Researcher: How does a binder cover exposed hydrophobic side chains when charged groups and polar loops lie right beside them? That is the problem at this site on a fasciclin domain-containing protein from Nostocales.

The target sequence: MRLTPVYYVILRLESVAFAKLPKGTVDSLLKDIPKLKKILTYHVVSGKVLAADVVKLKSATTVEGSDVKIDASHGVKINNATVATPDIAADNGVIHVIDTVLIPA

The starting design, an 88-residue helical minibinder: DELKKAIIFLFKLTKEMLEEAERELGSGGMEYVMMAYILFGMIAPKKDRKLFEKYFIKFMDAKTYEEQRKYIKKMIKLVDEAYERFKQ

Predicted structure:
């Protein structure tokens, strides 16, 4: 069966991002798996958004359902995270590496 | 030691997400693989993360469910191997 292509933007964390979490945050997420799933899906946007296109956006809606803020004025920031490595290309999506875990409001 | 227990749980959760993705190909399976990719990136060593990312990209680019299943199984095997190395 042929798959219908859906394009995803994935905001993958670099290794240091986990260490930046406030103490106790990991423990609280282990007790609240639905919240952990919301945090994970907050790192995914449906639709291909390249670094060149990101500078044109002020926000994007995530799979979690809420928005991330995009600030391209001084490098690219997604909320409080900086894009460290943009545009890791796949045929059906793109991966941008960020330095901070994104937490939905 | 509390951190070690947390990471053990997260390796297990990553595997469960991939197993659910394999069962749910054609419906919600993609979301489970994406959650597993992000979660594994938070907990695994650099070498394991790079190999997982390679499999994840191949999963994203798969043309058939059989190809998707192949790479989910490779990701599950990698999670098991990374967990065993971490546990020791």
């Amino acid at each position: 069966m042929r798959l219908t292509p859906v394009y995803y933007v994935i905001l993958r964390l670099e290794s240091v991002a986990f260490a930046k979490l406030p103490k106790g945050t990991v423990d609280s997420l282990l007790k609240d798996i639905p919240k952990l799933k919301k945090i994970l899906t907050y790192h995914v946007v449906s639709g291909k958004v390249l670094a060149a296109d990101v500078v044109k956006l002020k926000s994007a809606t995530t799979v979690e359902g809420s928005d991330v803020k995009i600030d391209a004025s001084h490098g690219v920031k997604i909320n409080n995270a900086t894009v460290a490595t943009p545009d890791i290309a796949a045929d059906n999506g793109v991966i941008h590496v960020i330095d901070t875990v994104l937490i939905p409001a | 030691d509390e951190l070690k227990k947390a990471i053990i749980f997260l390796f297990k959760l990553t595997k469960e997400m991939l197993e659910e993705a394999e069962r749910e190909l054609g419906s919600g399976g993609m979301e489970y693989v994406m959650m597993a990719y992000i979660l594994f990136g938070m907990i695994a060593p650099k070498k394991d993360r790079k190999l997982f990312e390679k499999y994840f990209i191949k999963f994203m680019d798969a043309k058939t469910y059989e190809e998707q299943r192949k790479y989910i199984k490779k990701m599950i095997k990698l999670v098991d191997e990374a967990y065993e190395r971490f546990k020791q």

Modeller: Every structure and binding effect here is predicted; none is measured. Each mutant is compared with the parent, the best design so far, and edits are always in the binder.

Researcher: L10, in helix 1, rests on target L30. Is L10->E harmful or helpful to the complex?

Modeller: Helpful, by prediction, so it is kept. Glutamate still meets L30, while binder M42 shifts from target L13 to V26 and some other packing is lost. These contacts don't explain the gain.

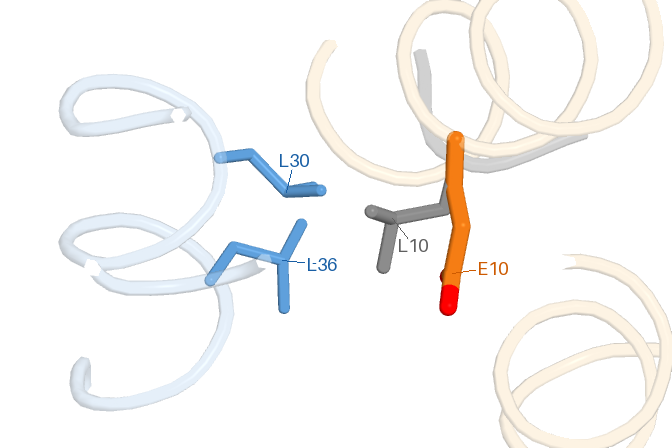
L10->E near target L30 and L36, with the old side chain gray, the new one orange and target residues blue. Throughout, dashed lines are the polar contacts of just the one model drawn; the text counts only contacts that most of the models share.

Researcher: Binder L13, also in helix 1, touches target I33. Does the design bind better with L13->I?

Modeller: Yes, better in the model, and this becomes the parent. Isoleucine keeps the same partner, so its branching may simply fit that spot better.

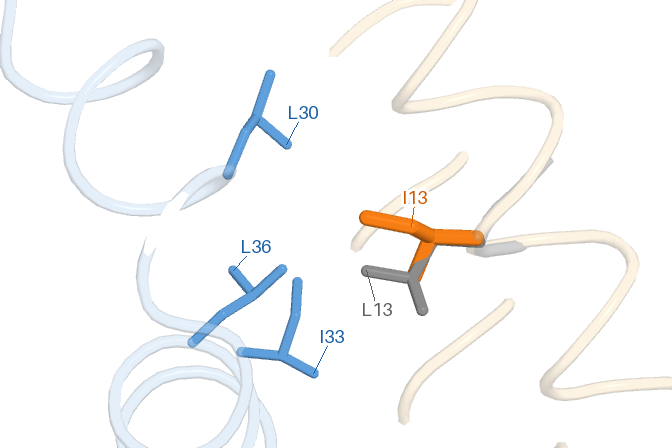
L13->I beside target L30, I33 and L36.

Researcher: E31 in helix 2 touches target V63. D61 in helix 3 lies against target A90 and D91 and hydrogen-bonds to the backbone of D91 and N92. Does E31->M + D61->S compromise recognition?

Modeller: Yes, predicted recognition suffers. M31 adds target T41, while S61 holds on to D91 but loses A90 and N92. Either edit could be responsible, and neither is kept.

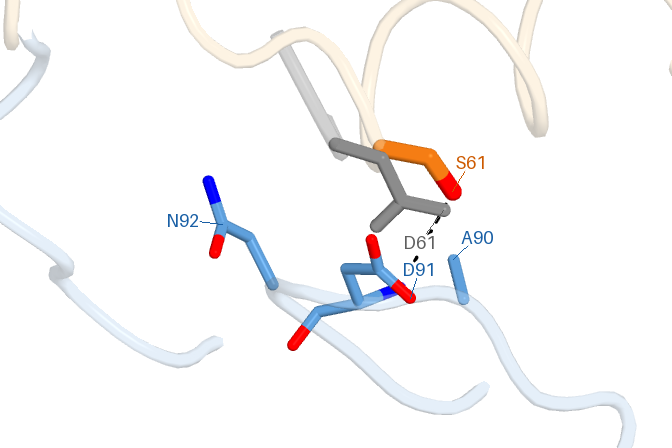
D61->S beside target A90, D91 and N92.

Researcher: Binder I13 sits against target I33. Tighter or looser binding after I13->W?

Modeller: Looser, as computed, so isoleucine stays. Tryptophan also reaches I33, but its large ring probably fits less comfortably.

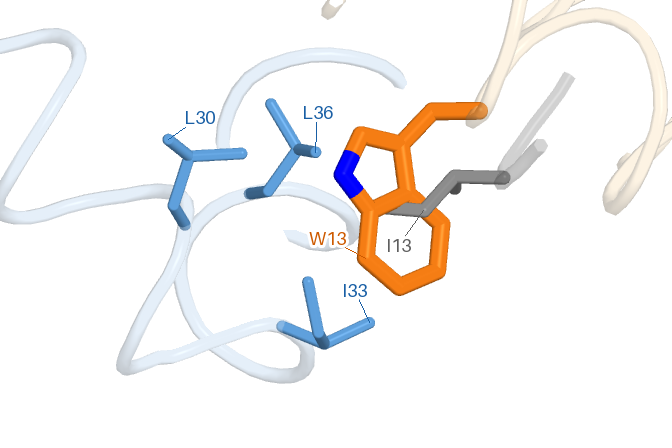
I13->W near target L30, I33 and L36.

Researcher: In helix 2, M35 covers target K37, L40 and T41, while Y37 contacts target I10, R12 and I95 and hydrogen-bonds to R12. Does the M35->A + Y37->L mutant bind less well than the parent?

Modeller: Yes, far less well by prediction, and it is dropped. No reliable bound arrangement emerges. Removing both hydrophobic bulk and a hydrogen-bonding group may cost too much.

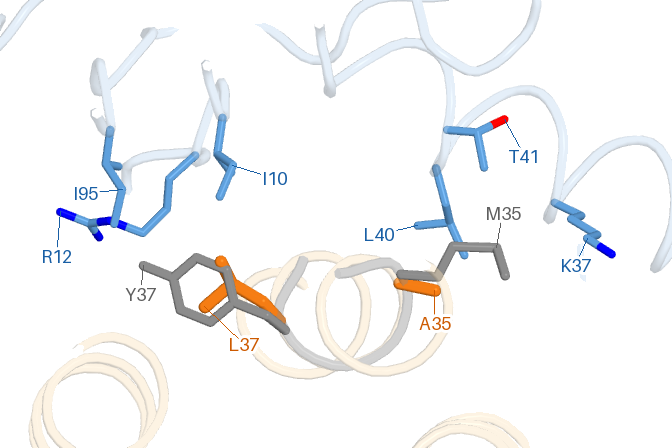
M35->A + Y37->L with target I10, R12, K37, L40, T41 and I95.

Researcher: Binder E10 touches target L30, and E53 in helix 3 forms a salt bridge with target R12. Would E10->L + E53->D outcompete the parent?

Modeller: Yes, the prediction is that it would, and both edits carry forward. The restored leucine meets target F18 and L30, and D53 packs against R12 while keeping the bridge. Since leucine earlier lost to glutamate, the shorter acid may be what helps, but it isn't tested alone.

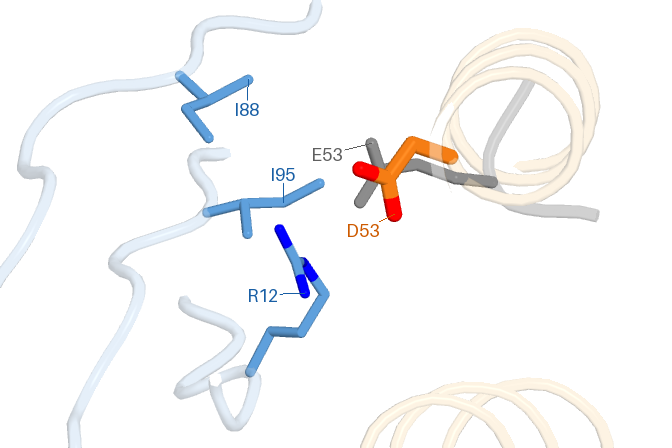
E53->D near target R12, I88 and I95.

Researcher: M34 in helix 2 lies across target Y8, I10 and V44, and Y37 has its packing and its bond to target R12. Is M34->A + Y37->L harmful or helpful?

Modeller: Harmful in the model, so the parent stands. A34 only grazes I10 and V44, and L37 makes no hydrogen bond. Both losses could contribute.

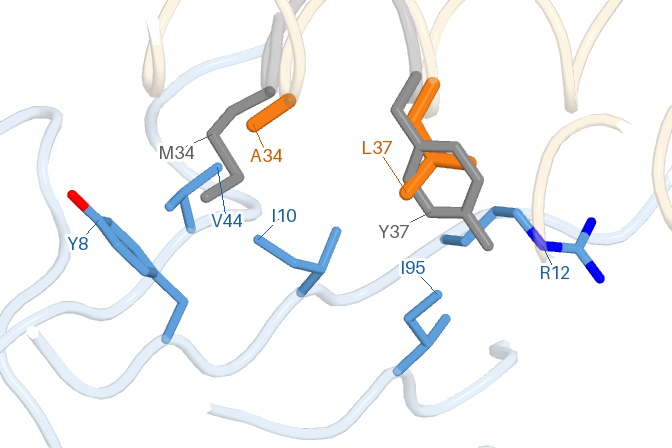
M34->A + Y37->L with target Y8, I10, R12, V44 and I95.

Researcher: Is binding better with Y37->L alone, replacing the ring that meets target I10, R12 and I95?

Modeller: No, it is predicted to be worse, and tyrosine stays. Leucine touches the same residues but cannot hydrogen-bond to R12. That suggests the hydroxyl, and perhaps the ring, offers something an aliphatic side chain cannot.

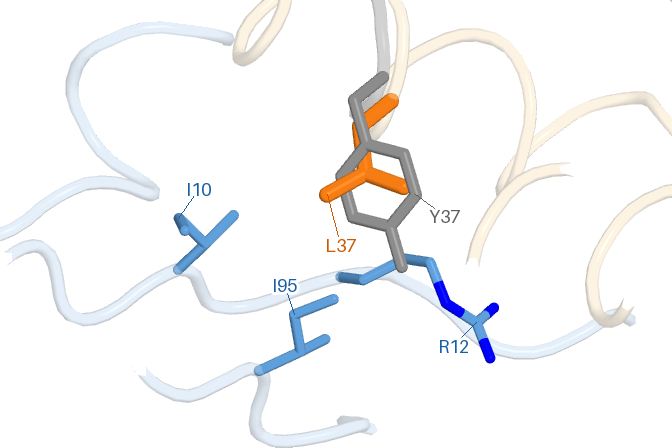
Y37->L beside target I10, R12 and I95.

Researcher: M17 in helix 1 leans on target K37 and L40. Does M17->L compromise recognition?

Modeller: No, modelled recognition is essentially unaffected, and the parent is retained. Leucine only brushes those residues, so close packing here seems dispensable.

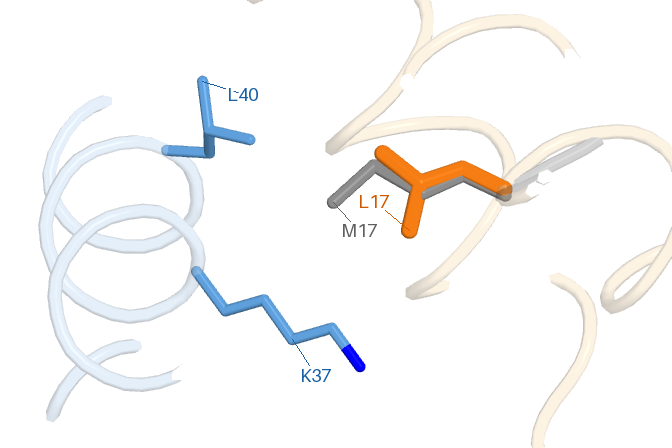
M17->L near target K37 and L40.

Researcher: Y32 in helix 2 skims target K37, and Q68 in helix 4 rests on target L3. Tighter or looser after Y32->F + Q68->M?

Modeller: Looser by prediction, so neither is kept. Both side chains keep their contacts, but the backbone hydrogen bond between binder K63 and target L3 disappears. That may matter, though it can't be assigned to either edit.

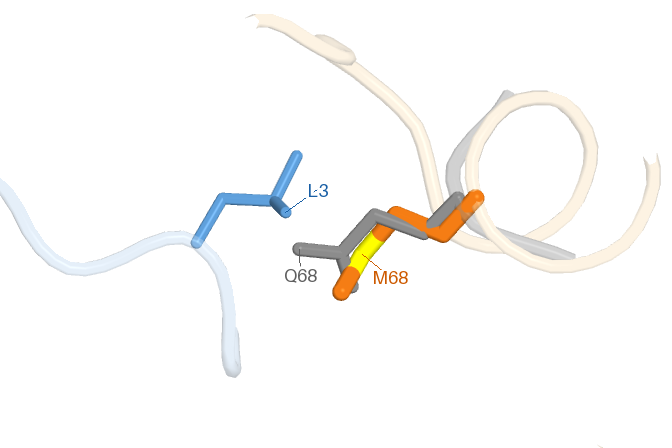
Q68->M beside target L3.

Researcher: M42 in helix 2 contacts target L13 and F18, while loop residue T64 hardly reaches target M1 and L3. Does M42->I + T64->R bind less well than the parent?

Modeller: Yes, less well as computed, and the pair is discarded. I42 keeps the same partners, and R64 adds a glancing contact with target R2. Lost methionine flexibility or repulsion between the arginines could be the cause.

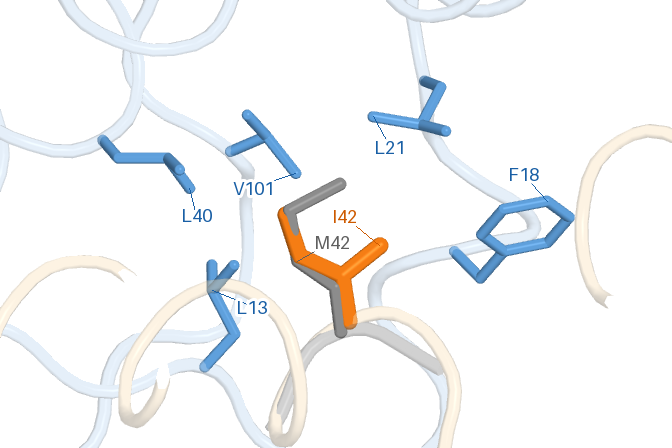
M42->I among target L13, F18, L21, L40 and V101.

Researcher: I57 in helix 3 sits on target A90 and I95. Would the I57->F mutant outcompete the parent?

Modeller: No, it is expected to lose by a wide margin, so I57 stays. The ring keeps I95 but trades A90 for I88, and binder Y37, D53 and D61 each lose some packing. The extra bulk probably disturbs the surrounding interface.

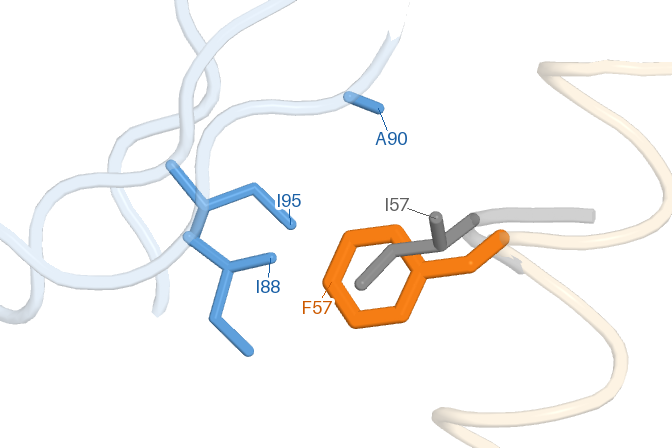
I57->F near target I88, A90 and I95.

Researcher: Binder D61 bonds to the backbone of target D91 and N92, yet lies near D91's like charge. Is D61->L harmful or helpful?

Modeller: Very harmful in the prediction, and it is rejected. The binder can no longer be placed with confidence. Leucine removes the repulsion but probably leaves the loop's backbone without a polar partner.

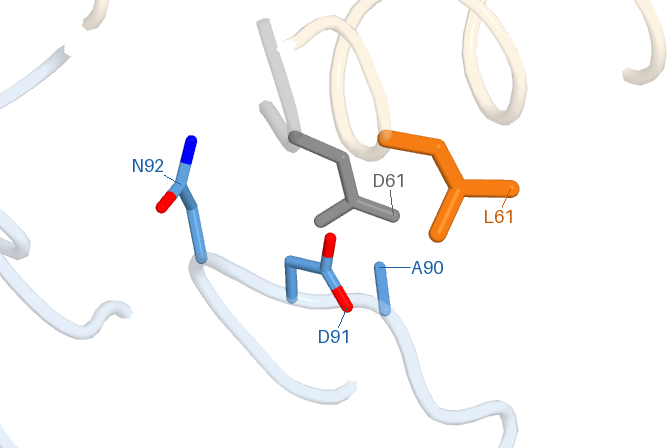
D61->L beside target A90, D91 and N92.

Researcher: Binder Y32 grazes target K37, and Y65 in helix 4 covers target M1 and L3. Is binding better with Y32->A + Y65->G?

Modeller: No, computed binding is worse, and both tyrosines stay. A32 has no lasting contact. G65 makes a backbone hydrogen bond to M1, but the ring's packing is gone, as is binder K63's bond to target L3. A poorer hold on the target's N-terminus is a plausible cause, though the edits aren't separated.

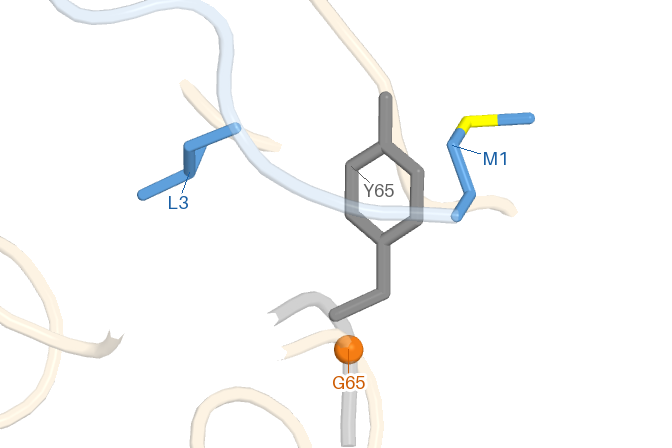
Y65->G near target M1 and L3.

Researcher: R49 in helix 3 touches target S15 and sits close to target R12. Does R49->S compromise recognition?

Modeller: No, predicted recognition improves, and this becomes the parent. Serine scarcely contacts R12, binder I38 gains target L13, and binder G41 forms a backbone hydrogen bond with S15. Removing a bulky positive group beside R12 probably lets helix 2 settle closer.

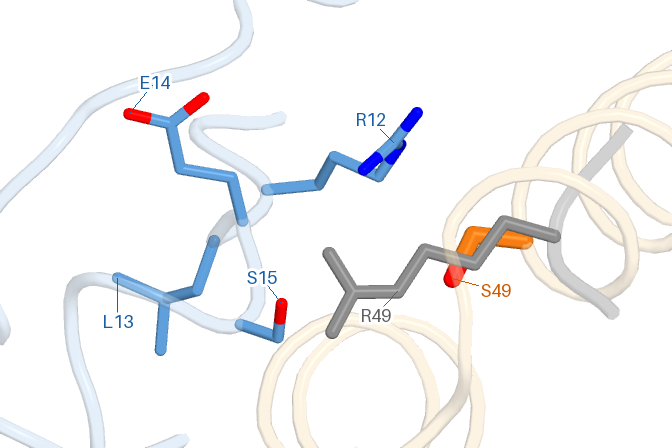
R49->S with target R12, L13, E14 and S15.

Researcher: Binder D61 still touches target A90 and bonds to the D91 and N92 backbone. Tighter or looser after D61->N?

Modeller: Neither, really, in the model, so aspartate stays. Asparagine keeps the packing and bond at D91 but loses A90 and N92, perhaps offset by relief of the repulsion. Serine makes similar contacts in its losing pair, so that loss may reflect its smaller size or the accompanying edit.

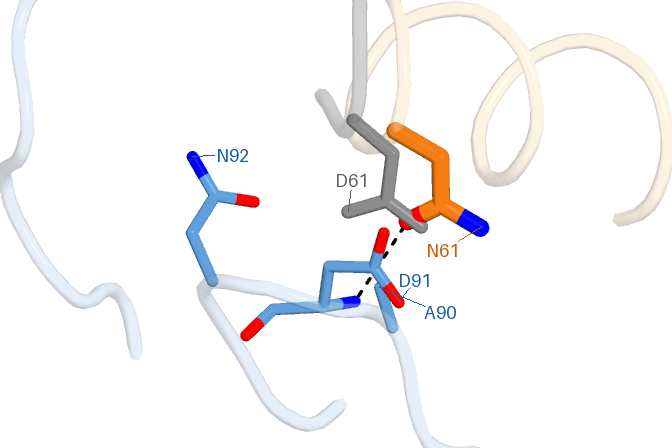
D61->N beside target A90, D91 and N92.

Researcher: In this parent, E31 rests on target T41. Does the E31->L mutant bind less well?

Modeller: No, about as well by prediction, and the parent stands. Leucine also meets T41, suggesting that the charge matters little here.

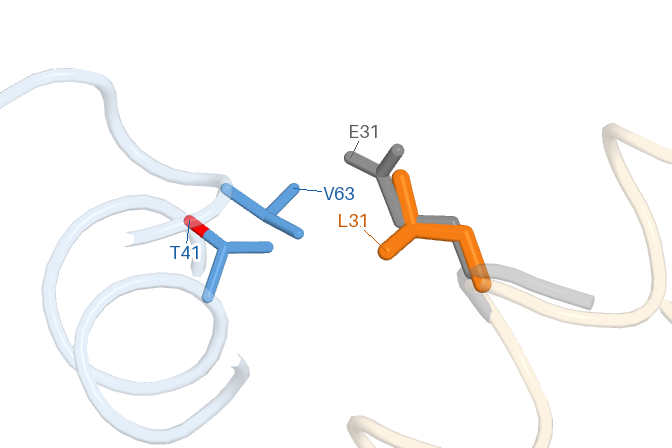
E31->L near target T41 and V63.

Researcher: Which design comes out best?

Modeller: The one carrying L13->I + R49->S + E53->D, with position 10 back to leucine. It is predicted to bind far better than the start, and its interface is modelled with confidence.

Its sequence: DELKKAIIFLFKITKEMLEEAERELGSGGMEYVMMAYILFGMIAPKKDSKLFDKYFIKFMDAKTYEEQRKYIKKMIKLVDEAYERFKQ

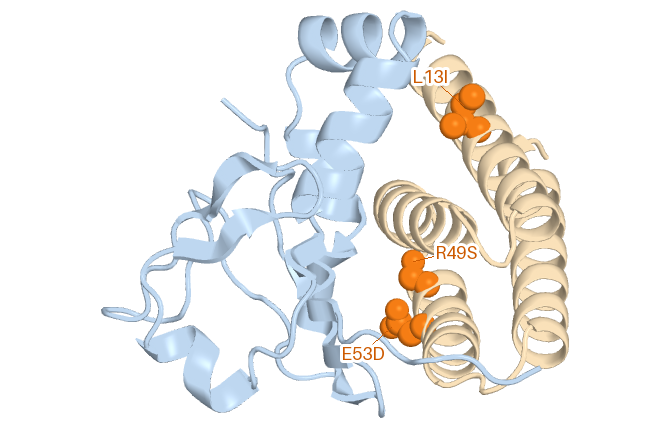
The final complex, with the target pale blue, the binder pale orange and side chains that differ from the start as orange spheres.

Researcher: What does this target want from a binder?

Modeller: The predictions favor a closely fitted hydrophobic face with well-placed polar groups. In helix 2, M34, M35, I38 and M42 cover the surface around target I10, L40 and F18. Helix 1 meets target F18 and L30, and Y65 and Q68 hold the target's N-terminus. Changes at 34, 35, 42, 65 and 68 lose in paired edits, so their individual importance is uncertain.

Around target R12, the predictions favor tyrosine at binder position 37, a small neutral residue rather than arginine at 49, and probably a short acid at 53. They also favor isoleucine at 13 and 57, and aspartate or asparagine at 61 to bond with the target's backbone. Positions 17 and 31 tolerate leucine. The things to avoid are large aromatics at 13 and 57, and purely hydrophobic replacements at 37 and 61.